The binder covers a surface of a DUF2004 domain-containing protein from Clostridiaceae where strands carry aromatic and aliphatic side chains, bordered by a helix and loops rich in acidic residues.

Target sequence: MLDKNTIIQNLQNEGLDEIDEIEYDDEDVIVLNFFYTFDETELDAARQFANDNAEEEKTEDEWYEECFLPYLTDMAADNIKDIVDEIGEKFDLEGEFILYEMDRDYHDQCECILVLTKKGKDVDIEQILEEIEQ

Starting nanobody: EVQLLESGGGEVQPGGSLRLSCAASGFTVRNSRLHWYRQAPGKQREWVSTIFISSKTKYASSVKGRFTISRDNAKNTLYLQMSSLRAEDTAVYYCAKETLRVGSGSGDDYWGQGTLVTVKP

Predicted starting complex, target first:
């Protein structure tokens, strides 16, 4: 029913990295794991945002946790949403995703789980995520 | 429910090797993002290594090339193979499971109690 290989190839063509399928026991649901990789321009934009929005007395921890990392997460989320919406239109699917938290020590990529479903299917992404960890 | 139990710590000579284990229950290591951290006496806890859901691995620069993170899905166990050990590797080592949550994206990670590694000078 769902053409997984073609969907994955289209996601790769949009720049998403290291796409793997996570096994899930529902033929109308595809669960994918992948990375969004920030380029230097994106990292520089996040640094500029954090520098502009960090008050002079902000700690290094607050610079990262309140400005830098949230900016990267929001940027990744926006870009991934655009990609998922395009794929959803092309393949008649709905997509929901979550992003893992980044850390100051490994913030060059954001790991993501994407759940793609047939349009009209009622999906509980939290339940799916719990089920794949079992 | 979620539990992590580290083992394999002990005393070792400089240049020696140890393998740490982290036995997991209440979740599967196969589909989890898992970490090793360490804390030397009087220092802050520091990140050592991560294994991602994809099985991609990353390491702190201080241990890269000497430590290897891995998992055995059949035994539901995370490992840290340490080689070429140095005095500065002396620390309590902790494994951690990152919480998978929708919405705010944060939740408390699950931590083990730690296992002590001592590299004798």
């Amino acid at each position: 029913m769902l053409d997984k290989n073609t969907i994955i190839q289209n996601l790769q063509n949009e720049g998403l990295d290291e796409i793997d399928e996570i096994e899930y026991d529902d033929e109308d649901v595809i669960v994918l794991n992948f990375f969004y990789t920030f380029d230097e321009t994106e990292l520089d934009a996040a640094r500029q945002f954090a520098n502009d929005n960090a008050e002079e007395e902000k700690t290094e921890d607050e610079w990262y946790e309140e400005c830098f990392l949230p900016y990267l997460t929001d940027m990744a989320a926006d870009n991934i949403k655009d990609i998922v919406d395009e794929i959803g239109e092309k393949f008649d699917l709905e997509g929901e995703f979550i992003l893992y938290e980044m850390d100051r020590d490994y913030h060059d990529q954001c790991e993501c789980i994407l759940v793609l479903t047939k349009k009209g299917k009622d999906v509980d992404i939290e339940q799916i995520l719990e089920e794949i960890e079992q | 429910e979620v539990q992590l139990l580290e083992s394999g710590g002990g005393e070792v000579q400089p240049g020696g090797s140890l393998r740490l284990s982290c036995a997991a229950s209440g979740f599967t290591v196969r589909n989890s993002r898992l970490h090793w951290y360490r804390q030397a006496p009087g220092k802050q806890r520091e990140w050592v290594s991560t294994i991602f859901i994809s099985s991609k691995t990353k390491y702190a620069s201080s241990v890269k090339g000497r430590f290897t993170i891995s998992r055995d899905n059949a035994k539901n166990t995370l490992y840290l193979q340490m080689s070429s050990l140095r005095a500065e590797d002396t620390a309590v080592y902790y494994c951690a499971k990152e919480t998978l949550r929708v919405g705010s994206g944060s939740g408390d990670d699950y931590w083990g109690q730690g296992t002590l590694v001592t590299v004798k000078p």

Residues are numbered sequentially along each chain, not by an antibody scheme. Every structure and outcome here reflects a computational model's reading of the interface, not a laboratory measurement. Each mutant is compared with its parent, the best design so far.

What happens when CDR2 changes from lysine 56 to arginine?

Prediction: Predicted affinity is lower. Lys56 forms a salt bridge with target Glu18, rests against target Phe35 and hydrogen bonds to target Gln109. The mutant cannot be placed reliably, but since arginine keeps the charge, lysine's size or shape probably matters.

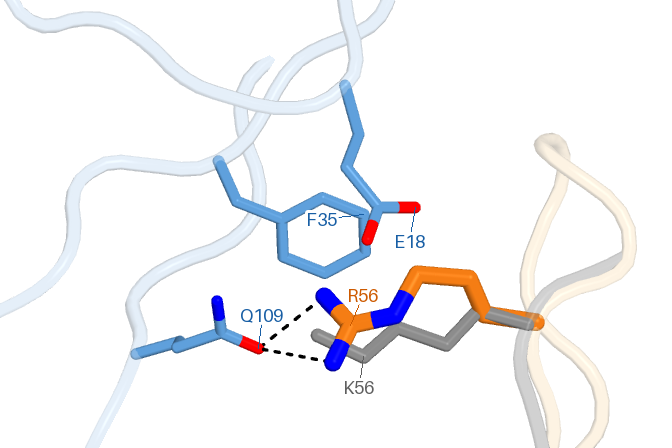
Lysine 56 (gray) to arginine (orange), with target Glu18, Phe35 and Gln109 in blue. The close-ups each come from a single predicted structure, whose polar contacts are dashed; the description keeps to bonds found in a majority of the models.

How does serine 106 to proline, in CDR3, fare?

Prediction: Predicted binding is essentially unchanged, and the parent stays. Serine's backbone hydrogen bond to target Glu101 gives way to a glancing contact, suggesting that this bond contributes little.

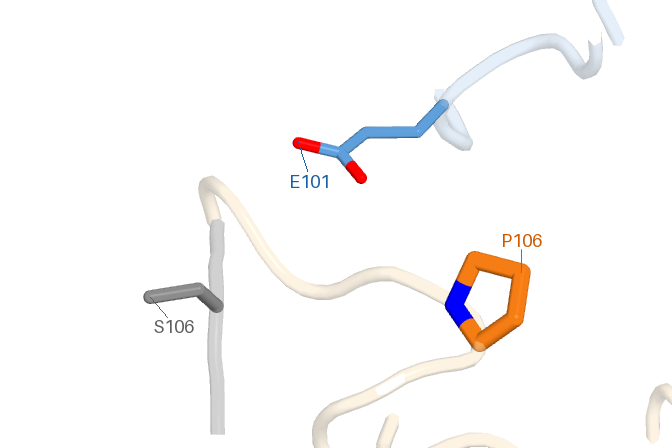
Serine 106 to proline near target Glu101, with the parent overlaid on the new pose.

What follows from changing asparagine 31 to isoleucine in CDR1?

Prediction: Predicted affinity falls. Asn31 lies against target Ile132 and hydrogen bonds to its backbone. Isoleucine's side chain cannot make that bond, a plausible cause, although the mutant's pose is uncertain.

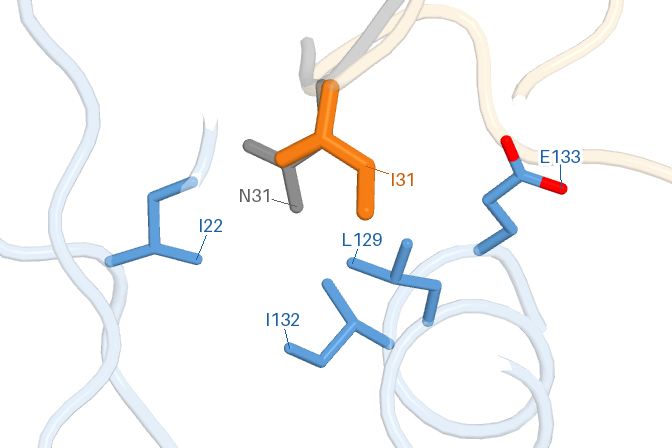
Asparagine 31 to isoleucine, with target Ile22, Leu129, Ile132 and Glu133.

What about lysine 56 to methionine with leucine 100 to tryptophan, in CDR3?

Prediction: Predicted binding is reduced, and no dependable pose emerges. Methionine cannot form the salt bridge to target Glu18, while tryptophan may crowd leucine's place among target Ile98, Tyr100, Ile113 and Leu129. Either could be responsible.

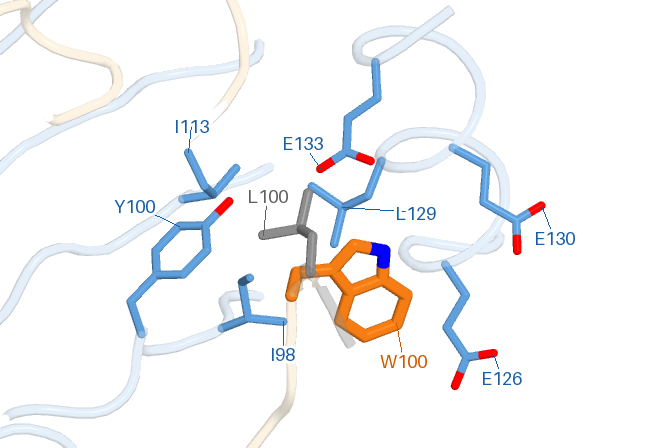
Leucine 100 to tryptophan, with target Ile98, Tyr100, Ile113 and Leu129.

How do serine 54 to aspartate in CDR2 and glycine 105 to arginine in CDR3 combine?

Prediction: Predicted affinity falls sharply, leaving the pose unresolved. In the parent, the Ser54 backbone bonds to target Asn33, and Gly105 grazes target Glu101. Aspartate may be repelled by target Glu18 and Asp20, or the loop may need glycine's flexibility.

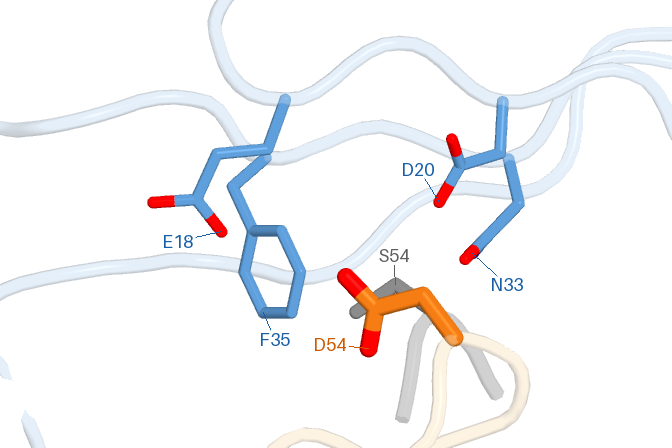
Serine 54 to aspartate, with target Glu18, Asp20, Asn33 and Phe35.

What does valine 102 to leucine do in CDR3?

Prediction: It is predicted to be tolerated, without displacing the parent. Both hydrophobic side chains meet target Ile98, Ile125 and Glu126. A new hydrogen bond from binder Glu98 to the backbone of target Glu101 brings no evident benefit.

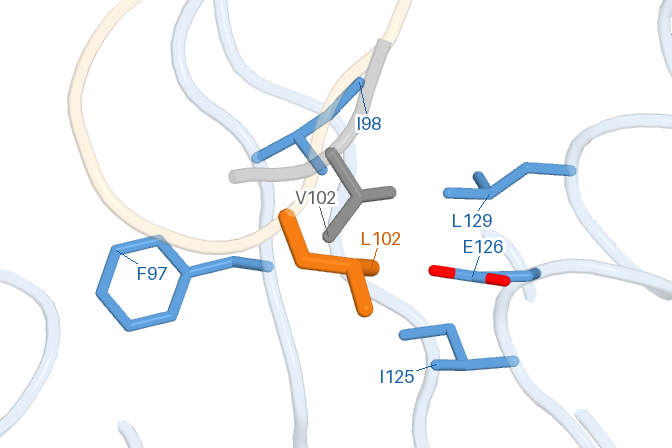
Valine 102 to leucine, with target Ile98, Ile125 and Glu126.

What results from lysine 56 to leucine with glycine 105 to lysine?

Prediction: Predicted affinity decreases. Leucine cannot keep the polar bonds to target Glu18 and Gln109, and a lysine near target Glu101 apparently fails to compensate or does harm itself. The modelled pose is too uncertain to say more.

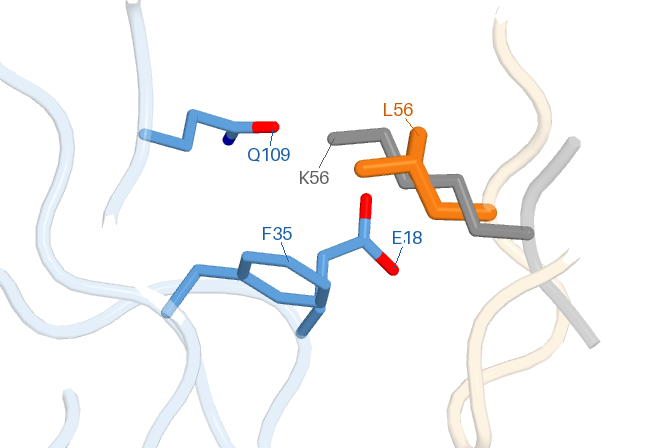
Lysine 56 to leucine, with target Glu18, Phe35 and Gln109.

How does asparagine 31 to valine fare alongside glycine 105 to asparagine?

Prediction: The pair is predicted to be damaging, with no trustworthy placement. Valine, like isoleucine, lacks the amide that bonds to the backbone of target Ile132, though losing glycine may also contribute.

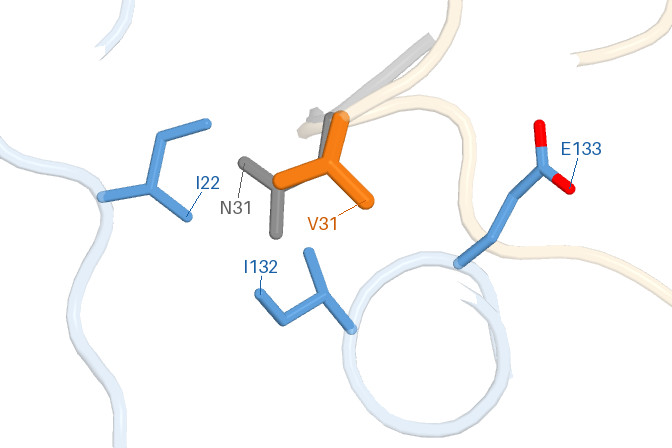
Asparagine 31 to valine, with target Ile22, Ile132 and Glu133.

What happens with leucine 100 to proline and arginine 101 to isoleucine in CDR3?

Prediction: Predicted affinity rises, and this mutant becomes the parent. Pro100 keeps contact with target Ile98 and Tyr100 but gives up target Ile113 and Leu129. Where arginine only brushes target Ile98, Ile101 makes a backbone-to-backbone hydrogen bond with target Leu99 and lies against target Glu101. Binder Ile53 and Ser54 gain contacts with target Glu111, and Ser54 with target Phe35, while binder Val102 loses target Ile125. Proline's rigidity and isoleucine's preference for extended backbones may align the loop with the target strand, but their effects cannot be separated.

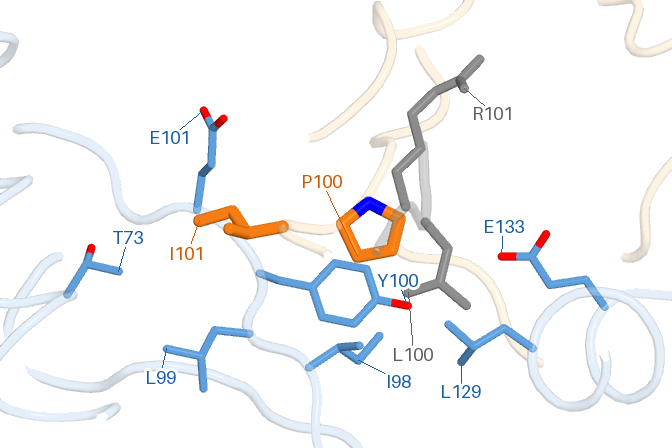
Leucine 100 to proline and arginine 101 to isoleucine, with target Ile98, Leu99, Tyr100 and Glu101.

What is the effect of threonine 28 to lysine in CDR1?

Prediction: Predicted affinity holds level, so threonine stays. Both residues pair their backbone with that of target Glu133 and lie against target Glu133 and Gln134. The side-chain hydrogen bond simply moves from the former's backbone to the latter's.

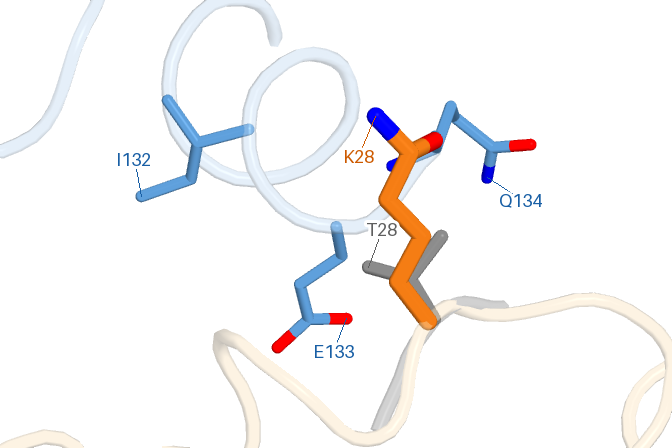
Threonine 28 to lysine, with target Ile132, Glu133 and Gln134.

What about arginine 33 to isoleucine in CDR1 with isoleucine 53 to tyrosine in CDR2?

Prediction: Predicted binding is greatly reduced, and the complex has no convincing arrangement. The first substitution removes a salt bridge to target Glu111. The second may overfill the space among target Asn33, Tyr100, Glu111 and Ile113. This mutant isolates neither.

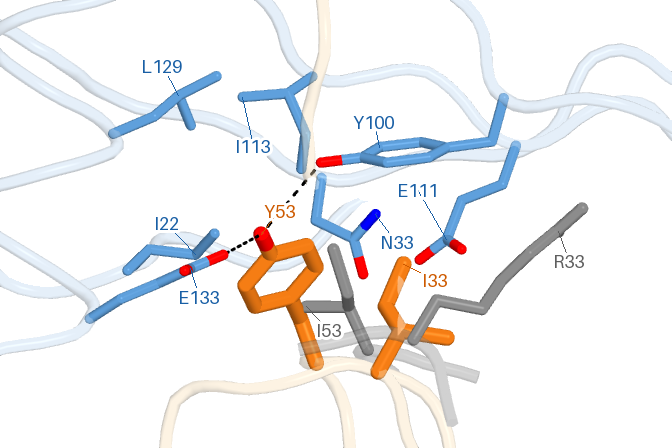
Isoleucine 53 to tyrosine and arginine 33 to isoleucine, with target Asn33, Tyr100, Glu111 and Ile113.

How does asparagine 31 to tyrosine combine with phenylalanine 52 to asparagine in CDR2?

Prediction: Predicted affinity is far lower, with the pose in doubt. The mutant loses both the amide bonded to target Ile132 and the ring that covers target Phe35, Tyr106 and Glu111. Both losses may count.

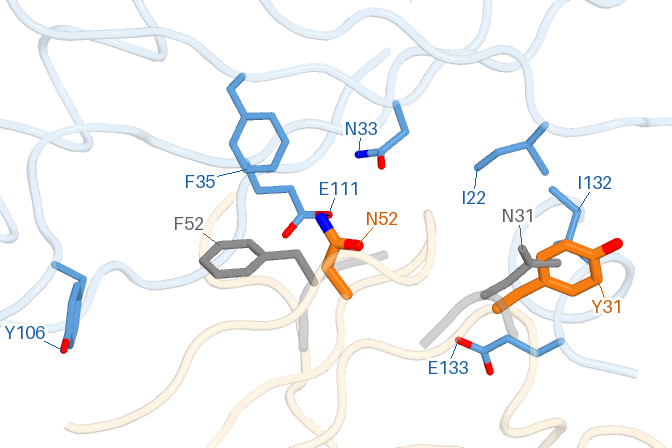
Asparagine 31 to tyrosine and phenylalanine 52 to asparagine, with target Phe35, Tyr106, Glu111 and Ile132.

What does isoleucine 101 to methionine do?

Prediction: Predicted binding is about unchanged, and isoleucine is kept. Methionine only skims target Ile98 and Leu99, without the backbone bond. Binder Ser54 loses its bond to target Asn33, while framework Trp47 gains contact with target Asp103. These contacts do not readily explain the even result.

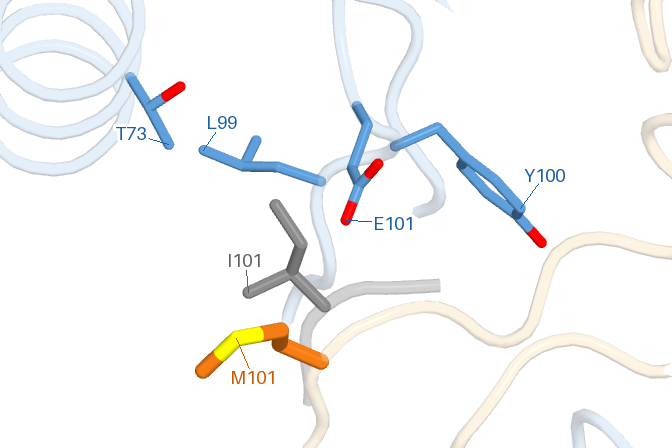
Isoleucine 101 to methionine, with target Thr73, Leu99, Tyr100 and Glu101.

How does asparagine 31 to leucine fare?

Prediction: Predicted affinity decreases. Leucine still touches target Ile132 and also reaches target Ile22, but the hydrogen bond is gone. Added hydrophobic contact seems a poor exchange for that bond.

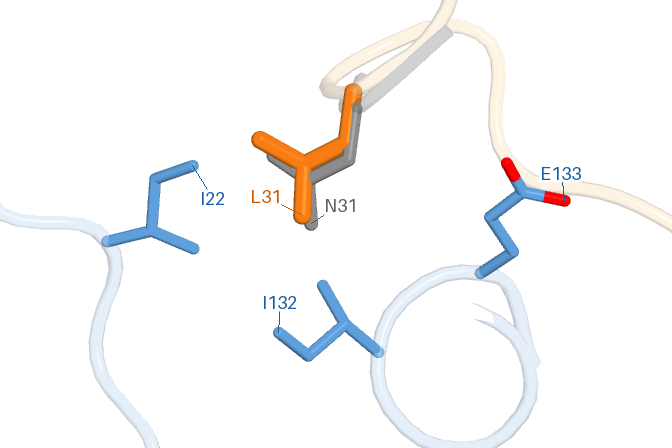
Asparagine 31 to leucine, with target Ile22, Ile132 and Glu133.

What follows from threonine 28 to glutamate with asparagine 31 to histidine?

Prediction: Predicted binding is reduced. Glu28 loses threonine's bonds to target Glu133 and scarcely reaches target Gln134, while His31 trades target Ile132 for Ile22. Binder Lys97 also loses its salt bridge to target Glu133, and new contacts from binder positions 100 to 102 do not make up the difference. Charge repulsion and the missing amide may both loosen the hold on this acidic end of the target.

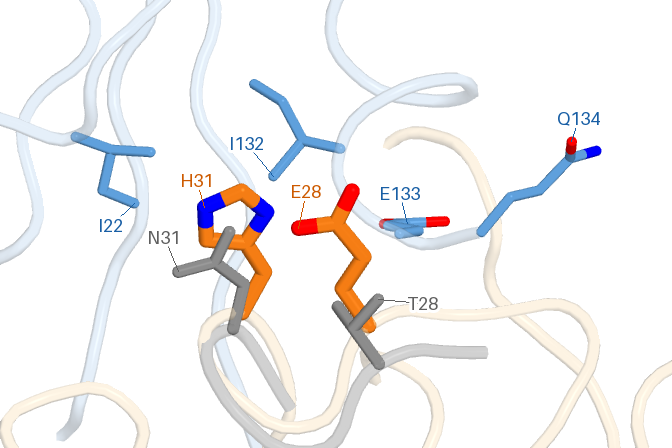
Asparagine 31 to histidine and threonine 28 to glutamate, with target Ile22, Ile132, Glu133 and Gln134.

What is the effect of arginine 33 to leucine?

Prediction: Predicted affinity is much higher, making this the parent. Leucine stays against target Tyr100 but gives up arginine's salt bridge to target Glu111 and its bond to the backbone of target Glu101. Framework Tyr37 gains a hydrogen bond to target Asp103, whereas binder Ile53 and Ser54 lose contacts with target Asn33, and binder Glu98 loses its bond to target Glu101.

The contacts alone do not explain so large a gain. Leucine may fit against the tyrosine without the cost of stripping water from a bulky charged group. The earlier loss with isoleucine here could then reflect its different branching or the accompanying Tyr53.

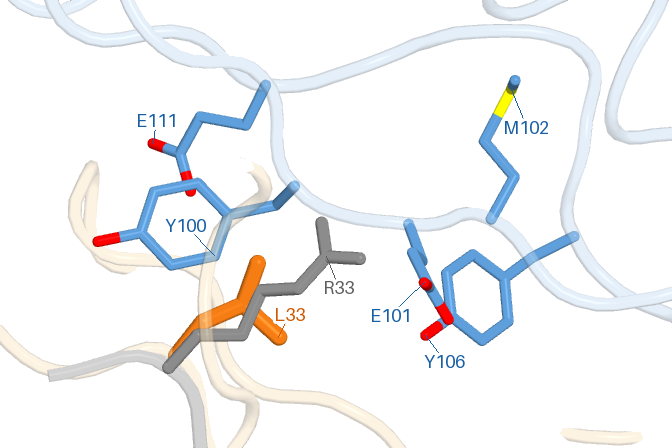
Arginine 33 to leucine, with target Tyr100, Glu101, Tyr106 and Glu111.

What happens with glutamate 98 to glutamine and valine 102 to isoleucine in CDR3?

Prediction: Predicted binding is improved, and both substitutions are kept. Glu98 sits near the like charge of target Glu101; neutral Gln98 hydrogen bonds to that residue's backbone and still rests on target Tyr100. Ile102 meets target Ile98 and Glu126 as valine does. Binder Ile53 regains target Asn33, while hydrogen bonds from binder Tyr37 to target Asp103 and from the Thr28 side chain to target Glu133 disappear. Relief of repulsion is a likely explanation, though neither substitution is tested alone.

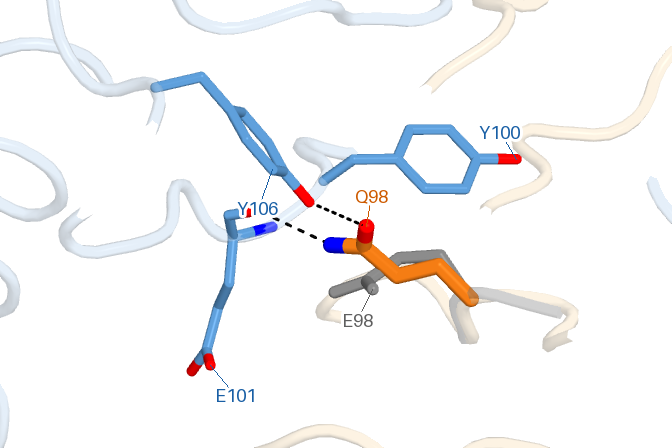
Glutamate 98 to glutamine, with target Tyr100, Glu101 and Tyr106.

This mutant is the best design overall, with far higher predicted affinity than the start. It carries Leu33, Gln98, Pro100, Ile101 and Ile102.

Final sequence: EVQLLESGGGEVQPGGSLRLSCAASGFTVRNSLLHWYRQAPGKQREWVSTIFISSKTKYASSVKGRFTISRDNAKNTLYLQMSSLRAEDTAVYYCAKQTPIIGSGSGDDYWGQGTLVTVKP

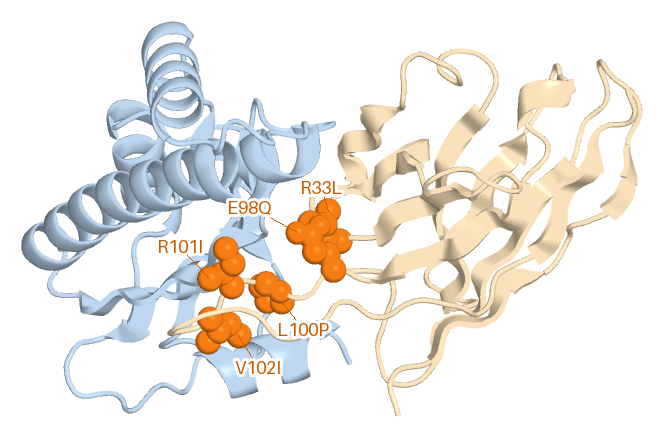
The final complex, with the target pale blue, the binder pale orange and side chains that differ from the start as orange spheres.

The predictions favor uncharged side chains around target Tyr100: leucine at binder position 33, isoleucine at 53, glutamine at 98 and proline at 100, with aromatic Phe52 alongside. Binder positions 101 and 102 each accept more than one hydrophobic residue. Around this center, the favored design keeps specific polar contacts: Asn31 and the backbone at position 28 hold the target's chain end, while Lys56, Lys58 and Lys97 pair with target Glu18, Asp108 and Glu133.

The predictions argue against hydrophobic replacements for Asn31 and against exchanging Lys56, even for arginine. Less certainly, because the evidence comes from paired substitutions, they disfavor acids at binder positions 28 and 54, large rings at 53 and 100, a small polar residue at 52 and replacement of Gly105. Acidic as this target is, positive charge appears to suit the rim of the interface better than its center.